# Antibody mutations at the surface of a DUF5655 protein

The target is a bacterial DUF5655 domain-containing protein: MVETQITIDSHFQGKGENVKVIYDRLLSSLRAFGHVHEAPKKGSIHLDHKSGFAGVYLRKNHILLHFRTEYAIDSSRIQKQQQLSARRFKHTVRLDGTSQIDSELLSWLKNAYLLAS

The starting antibody Fv, numbered sequentially along each chain: VH: QVQLQESGPGLVKPSETLSLTCTVSGGSINSNYYFWGWIRQPPGKGLEWIGSILGEDLTLYNPSLKSRVTISVDTSKNQFSLKMNSMTAADTAVYYCARHGYLYSKSRSNYSYNVFDYWGQGTLVTVSS VL: QSALTQPPSVSGAPGQRVAISCTGSSALIDEGNPVHWYQQLPRTAPKLLIYGASDRASGVPDRFSGSQSGTSASLVITGLQPEDEADYFCQSNDIIRMARVFGTGTKVTVL

This is the structural model for those sequences.
Amino acid sequence: MVETQITIDSHFQGKGENVKVIYDRLLSSLRAFGHVHEAPKKGSIHLDHKSGFAGVYLRKNHILLHFRTEYAIDSSRIQKQQQLSARRFKHTVRLDGTSQIDSELLSWLKNAYLLAS
Amino acid sequence: QVQLQESGPGLVKPSETLSLTCTVSGGSINSNYYFWGWIRQPPGKGLEWIGSILGEDLTLYNPSLKSRVTISVDTSKNQFSLKMNSMTAADTAVYYCARHGYLYSKSRSNYSYNVFDYWGQGTLVTVSS
Amino acid sequence: QSALTQPPSVSGAPGQRVAISCTGSSALIDEGNPVHWYQQLPRTAPKLLIYGASDRASGVPDRFSGSQSGTSASLVITGLQPEDEADYFCQSNDIIRMARVFGTGTKVTVL
């Protein structure tokens, strides 16, 4: 049995070519905030500033992006929302292409990034 | 290799809209990795970032200017543009376009981000009645 | 208030050492948010000089060096030459405002 090393690259095995393009654009966009560390886990890639601010789940032809904010987001772009406490909300956004990585998404992720201190 | 060149009017009347274009050669503006930005410098003063765009969809703006600034891309011409409404004498400045993104840091064995590595020559815009 | 503060001017004779400070809040300068430096010769566009706090851009002489500690960064020019007479700007990233921020600028005068 070959022991599997969990790397960023290993997460893209079996995924469509567009998934890497979306991921690269997402990462470049988030680095407009500052440092972003990629922490590959068994089922996801965590994005860390000083602590985790987002979770990236690669699917065959899209990305599911998880993040937390201090407020509920009222948008059809939110596929799933869970209130964790009075001022913490976990959100899921589906990314099918690079055009969805826009200033609105970044404004939401900015709150998540700042919370991870 | 990458070269940027600003074009547009050098004189704008008060209250009117400034429209500038930056033409990029030696690279594509429709990349996954680089922001394309506008910076201005009033005569004898410092540099002020106006805003930047990544691809066609992600814009970042200086919050003090955001209400009157629009940055857009024309990928067919490999150009990006600045529109700034309601110009006043305080907006008289040299306007630069520039690329920013990332460069490899040998000292850190990793990339450094948000670096303005290529600049246009600048174009003076005077706001005068 | 989001500002990168530099001394307005520094001067030195040819061959001497000058240092330019750049200070800001921890939101503007820390290990994950290093400062970049630009040289602007008279009547020209700025040019990248130092990035990532300490790496020299291509073609920059090794008499230019940068460092960063805490919320402060420094550009040092050793062996000062007449052609180093220019304005120097630091730059970083303001995460709170999602903005690129330039320092107030320092004029280096060669005596």

All structures and outcomes here are computed rather than measured, with each effect judged by comparing predicted interfaces.

## The VH loops along the target helix

What happens with VH F35W/T59I? Predicted affinity increases, and this design becomes the incumbent. In CDR-H1, VH W35 rests against target A32 as the phenylalanine did, while position 59 in CDR-H2 still only grazes target S103. Nearby, VH D57 trades packing on target S99 for a salt bridge with target R25. The broader ring or the new charge pair may help, but this step cannot separate the two mutations.

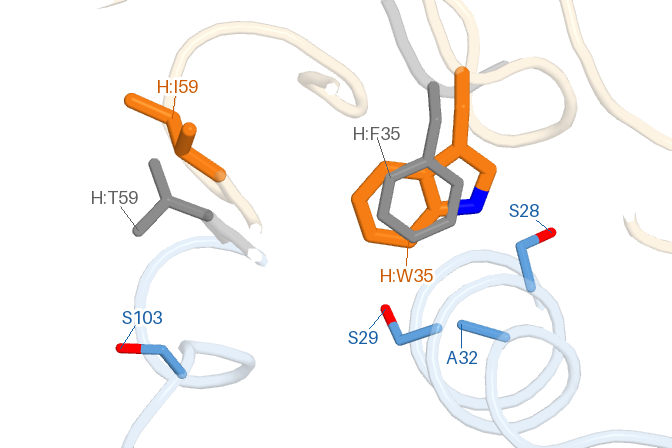
VH F35W/T59I near target S28, S29, A32 and S103, with old side chains in gray, new ones in orange and target residues in blue. Throughout, dashed lines are the polar contacts of just the one model drawn; some don't hold up in repeat predictions, and the text doesn't count them.

What does removing a hydroxyl do, with VH Y113F in CDR-H3? Predicted affinity decreases, so the incumbent stays. The tyrosine both packs against target R31 and hydrogen-bonds to it, whereas phenylalanine only packs. In this setting, an aromatic ring seems to be worth more with its polar tip.

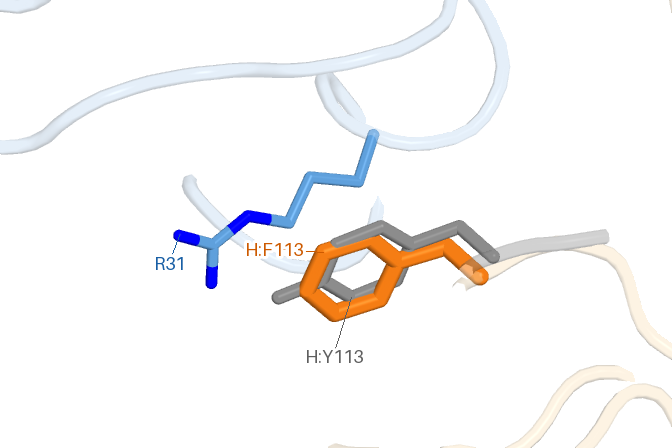
VH Y113F beside target R31.

And how does VH Y33I fare in CDR-H1? It increases predicted affinity and is carried forward. The tyrosine's hydrogen bond and packing with target D24 give way to a bond from the VH I33 backbone to target S28. VH L54 and L58 also lose their packing on target R25 and S29, respectively. A smaller side chain may let the loop settle better, though the contacts alone do not explain the gain.

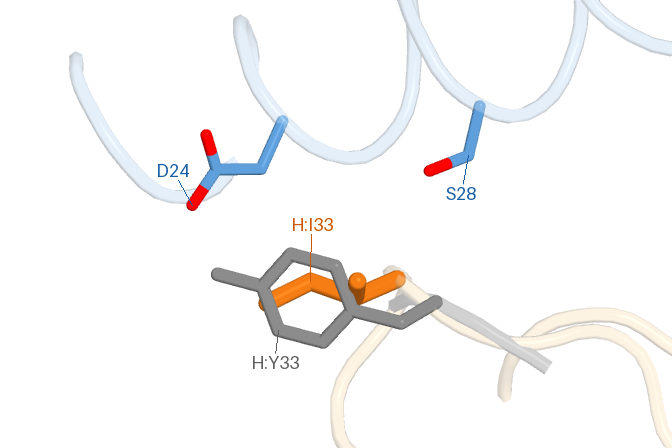
VH Y33I with target D24 and S28.

What comes of VH N32T/L60I with VL R100K? Predicted affinity is essentially unchanged, and the incumbent stands. VH T32 keeps the asparagine's packing on target R25 and adds V21, but drops the hydrogen bond. VH position 60 remains marginal, and VL K100 in CDR-L3 lacks the arginine's bond to the target A32 backbone. CDR-H3 also exchanges contacts: VH Y113 and N114 release target R31, VH Y102 packs against it, and VH Y104 bonds to target E38. Gains and losses may simply cancel.

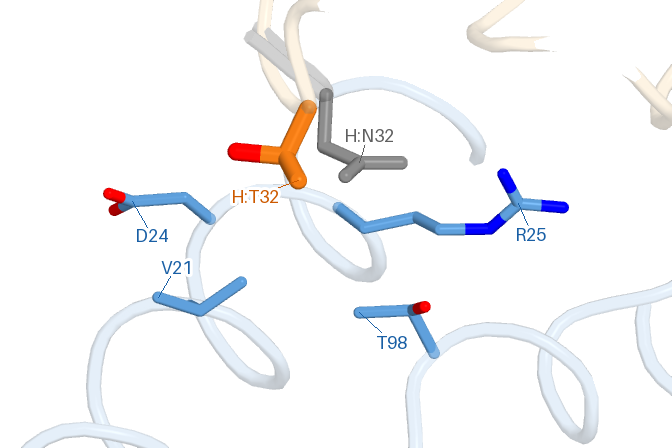
VH N32T among target V21, D24, R25 and T98.

Where does VH N32H/Y113P with VL G32Y lead? Predicted affinity increases, making this the new incumbent. VH H32 preserves the bond and packing with target R25 while reaching V21 and T98. VH P113 gives up the hydrogen bond to target R31 but packs on R31 and G34. In CDR-L1, the glycine's backbone bond to target H35 is replaced by a tyrosine lying against H35, H49 and K50.

VH Y102 also packs on target S28 and R31, and VH N110 bonds to target H35. Wider coverage plausibly explains the gain, though no single mutation can claim it. Evidently, a good design can do without a hydrogen bond from VH position 113.

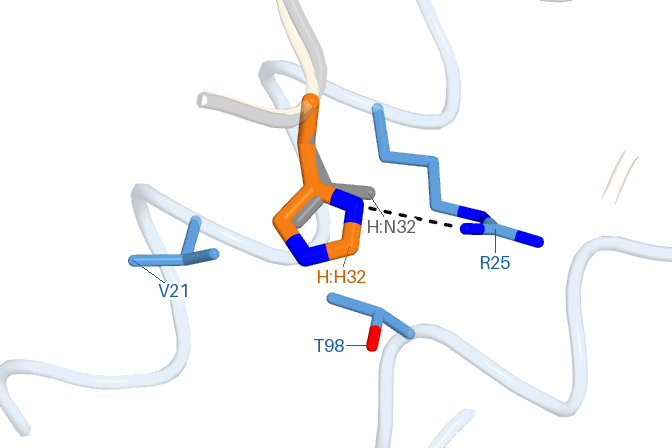
VH N32H with target V21, R25 and T98.

## CDR-H2 and CDR-H3 around the target arginines

What follows from VH L54A/D57N in CDR-H2? A decrease in predicted affinity, so neither mutation is kept. Alanine loses the leucine's packing on target S28 and S29. Neutral VH N57 forfeits the salt bridge to target R25 and turns to S99, D102 and S103, while VH H32 loses its own bond to R25. The new contacts apparently cannot make up for the lost packing and the weaker hold on that arginine.

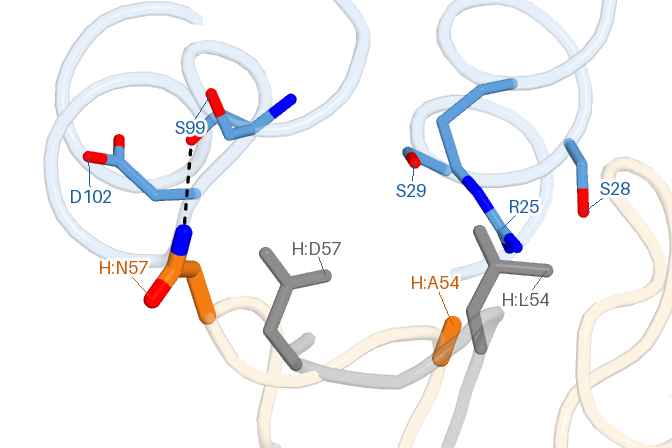
VH L54A/D57N near target R25, S28, S29, S99 and D102.

How does the interface respond to VH Y102W/Y111E in CDR-H3? Predicted affinity holds level, and the incumbent remains. Both positions still pack on target R31, although VH W102 loses target S28. VH E111 adds a salt bridge to R31 but also sits close to the negatively charged target E38. Repulsion may offset the attraction, a reminder to check the neighbours of any intended charge partner.

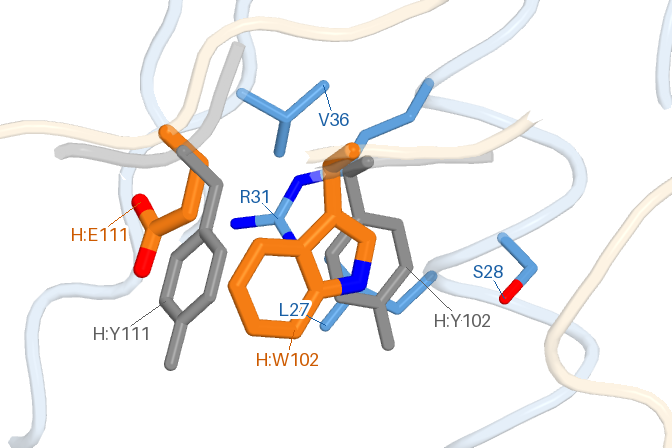
VH Y102W/Y111E around target L27, S28, R31 and V36.

What about VH G55H/P113G? Predicted affinity decreases sharply, and the pair is discarded. Position 55 in CDR-H2 only brushes target R25, before and after. VH G113 loses the proline's packing on target R31 and G34, and CDR-L3 loses hydrogen bonds to target F33 and K110. Glycine probably leaves a gap and loosens the loop, though the histidine may share the blame.

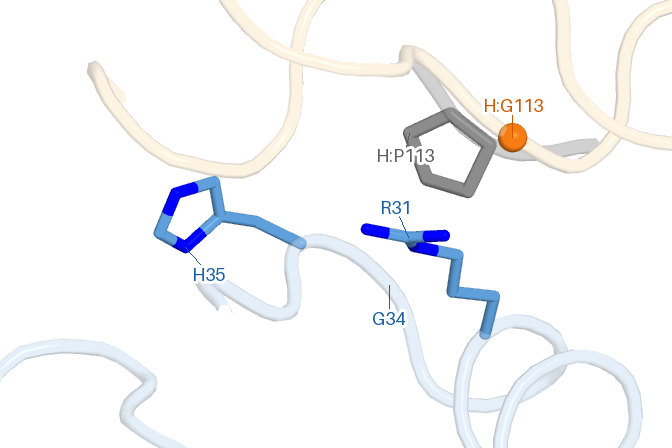
VH P113G beside target R31, G34 and H35.

## CDR-L1 and CDR-H3 around target H35

What does VL D30Y bring to CDR-L1? Predicted affinity scarcely moves, so the aspartate stays. In the incumbent it makes only glancing contact with target K50, while tyrosine packs on H49 and K50 and hydrogen-bonds to H49. Extra contacts on this target loop bring no evident benefit.

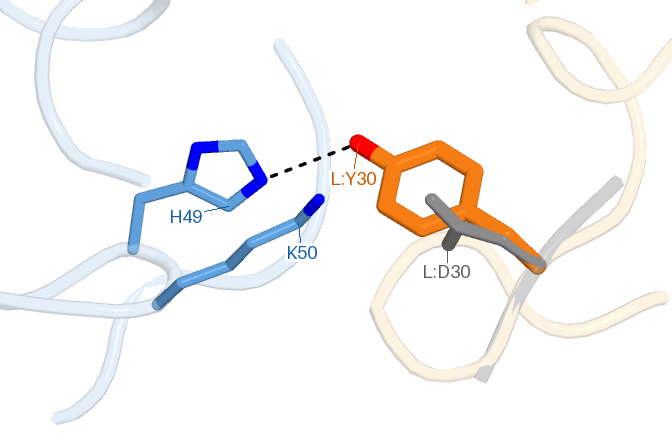
VL D30Y with target H49 and K50.

How do three CDR-H3 mutations, VH Y102F/Y111L/P113L, turn out? Together they decrease predicted affinity and are dropped. VH F102 loses steady contact with target S28 and R31, and VH L111 hardly reaches R31, where the tyrosine packed. VH L113 keeps the proline's contacts and adds target H35, but VH N110 loses its bond to that histidine. A likely cost is the thinner cover over R31, whose long, charged side chain suits tyrosine's ring and polar tip.

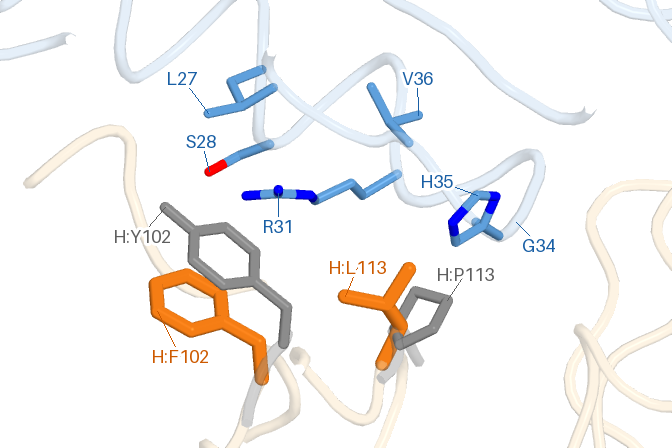
VH Y102F/P113L near target S28, R31, G34 and H35.

What results from VH D57S with VL Y32N/N33W? Predicted affinity decreases, leaving the incumbent in place. VH S57 loses the salt bridge to target R25 and finds no lasting substitute. VL N32 keeps target H35 and K50 and adds a backbone bond to H35, but loses H49. VL W33 merely skims a surface that the asparagine did not steadily touch. Both designs that remove VH D57 decline, which suggests that its charge matters, although neither changes it alone.

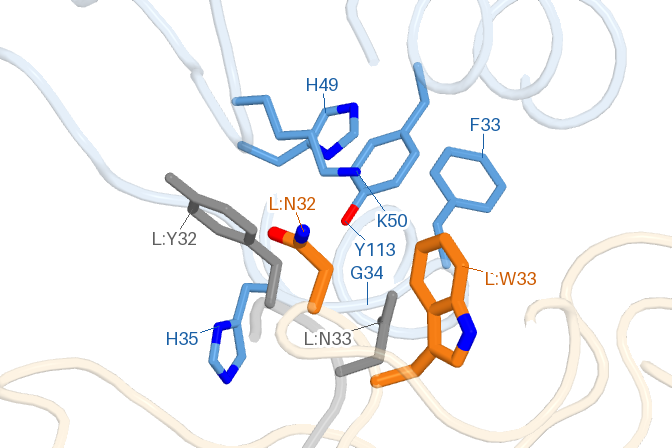
VL Y32N/N33W near target F33, G34, H35, H49, K50 and Y113.

## CDR-L3, CDR-H2 and the surface around target F33

What is the effect of VL I95V in CDR-L3? Predicted affinity stays about the same, and isoleucine is retained. Valine packs on the same hydrophobic patch of target F33, Y113 and L114, though the backbone bond to target K110 disappears. Either branched side chain seems sufficient.

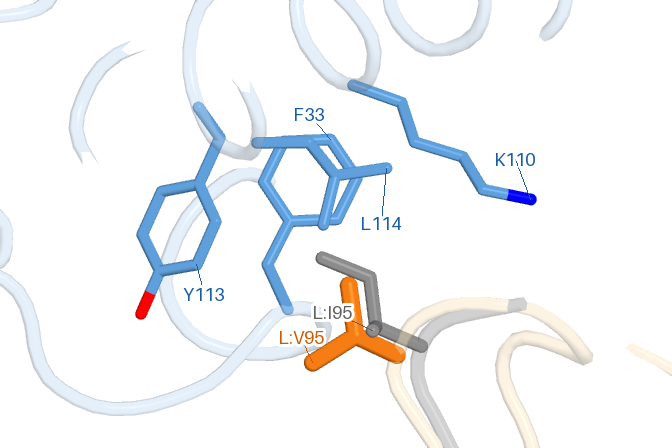
VL I95V with target F33, K110, Y113 and L114.

And VH G55Y/P113S? Predicted affinity shows no clear change, so the incumbent holds. VH Y55 stays at the fringe of target R25, like the glycine. VH S113 keeps the proline's packing on target R31 and G34 and adds a bond to the G34 backbone. Proline's rigidity therefore seems dispensable when a small side chain maintains those contacts.

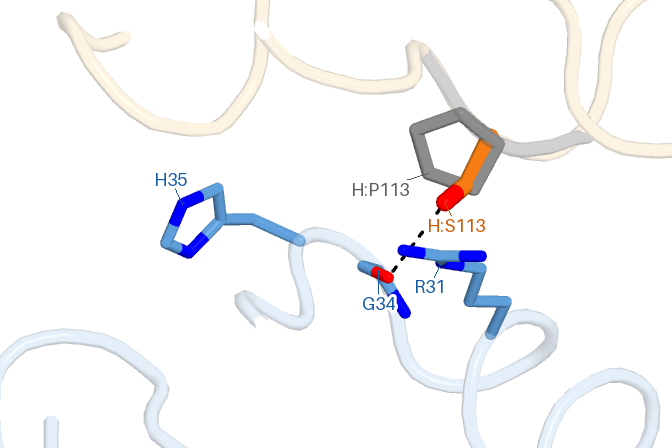
VH P113S beside target R31, G34 and H35.

What happens when VH L58F accompanies VL I95V? There is a large decrease in predicted affinity, and the design is set aside. In CDR-H2, the leucine packs on target D102 and L106, whereas phenylalanine meets F33, S103 and L106. VL V95 now holds only target Y113, and VH H32 loses target V21 and T98. Since VL I95V alone is neutral, the likely cause is VH L58F, by itself or in combination, with its bulk shifting the binder.

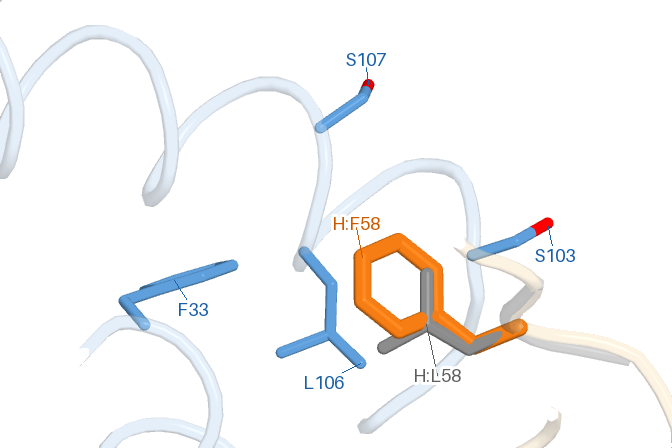
VH L58F near target F33, S103, L106 and S107, with the old binder laid onto the new pose.

## What the target wants from a binder

The best design carries VH N32H/Y33I/F35W/T59I/Y113P and VL G32Y. Its interface is confidently modelled, and its predicted affinity is far above that of the starting antibody.

Its sequence is: VH: QVQLQESGPGLVKPSETLSLTCTVSGGSINSHIYWWGWIRQPPGKGLEWIGSILGEDLILYNPSLKSRVTISVDTSKNQFSLKMNSMTAADTAVYYCARHGYLYSKSRSNYSPNVFDYWGQGTLVTVSS VL: QSALTQPPSVSGAPGQRVAISCTGSSALIDEYNPVHWYQQLPRTAPKLLIYGASDRASGVPDRFSGSQSGTSASLVITGLQPEDEADYFCQSNDIIRMARVFGTGTKVTVL

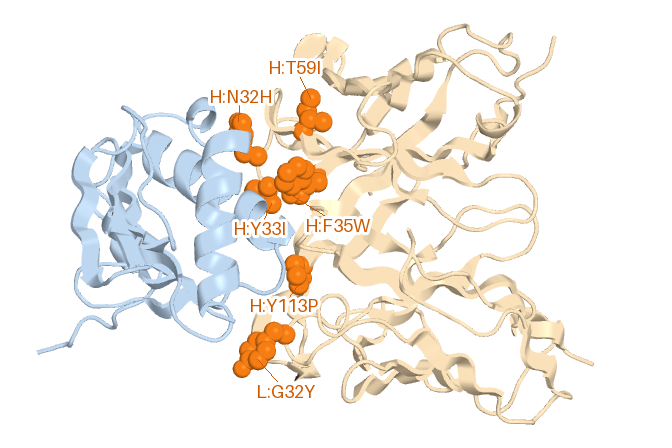
The whole final complex, with the target in pale blue, the binder in pale orange and side chains that differ from the start as orange spheres.

The predictions favor a binder that grips both target arginines, although much of the evidence comes from combined mutations. At target R25, they favor an acidic VH D57 and a VH H32 that both packs and hydrogen-bonds. At target R31, they favor cover from VH Y102 and Y111, with a compact proline or serine at VH 113.

Between these arginines and just beyond, hydrophobic VH I33, W35 and L54 line target D24, S28, S29 and A32, while VH L58 fits against target L106. On the light chain, aromatic VL Y32 spans target H35, H49 and K50, and a branched aliphatic residue at VL 95 suits target F33, Y113 and L114. Polar VL N93 and R100 bond to the target backbone at F33 and A32.

The predictions argue against phenylalanine at VH 58, glycine or phenylalanine at VH 113, and combinations that neutralize VH D57 or strip the cover from target R31. They show no advantage in a larger residue at VL 30, or in an acid at VH 111, where target E38 lies close by.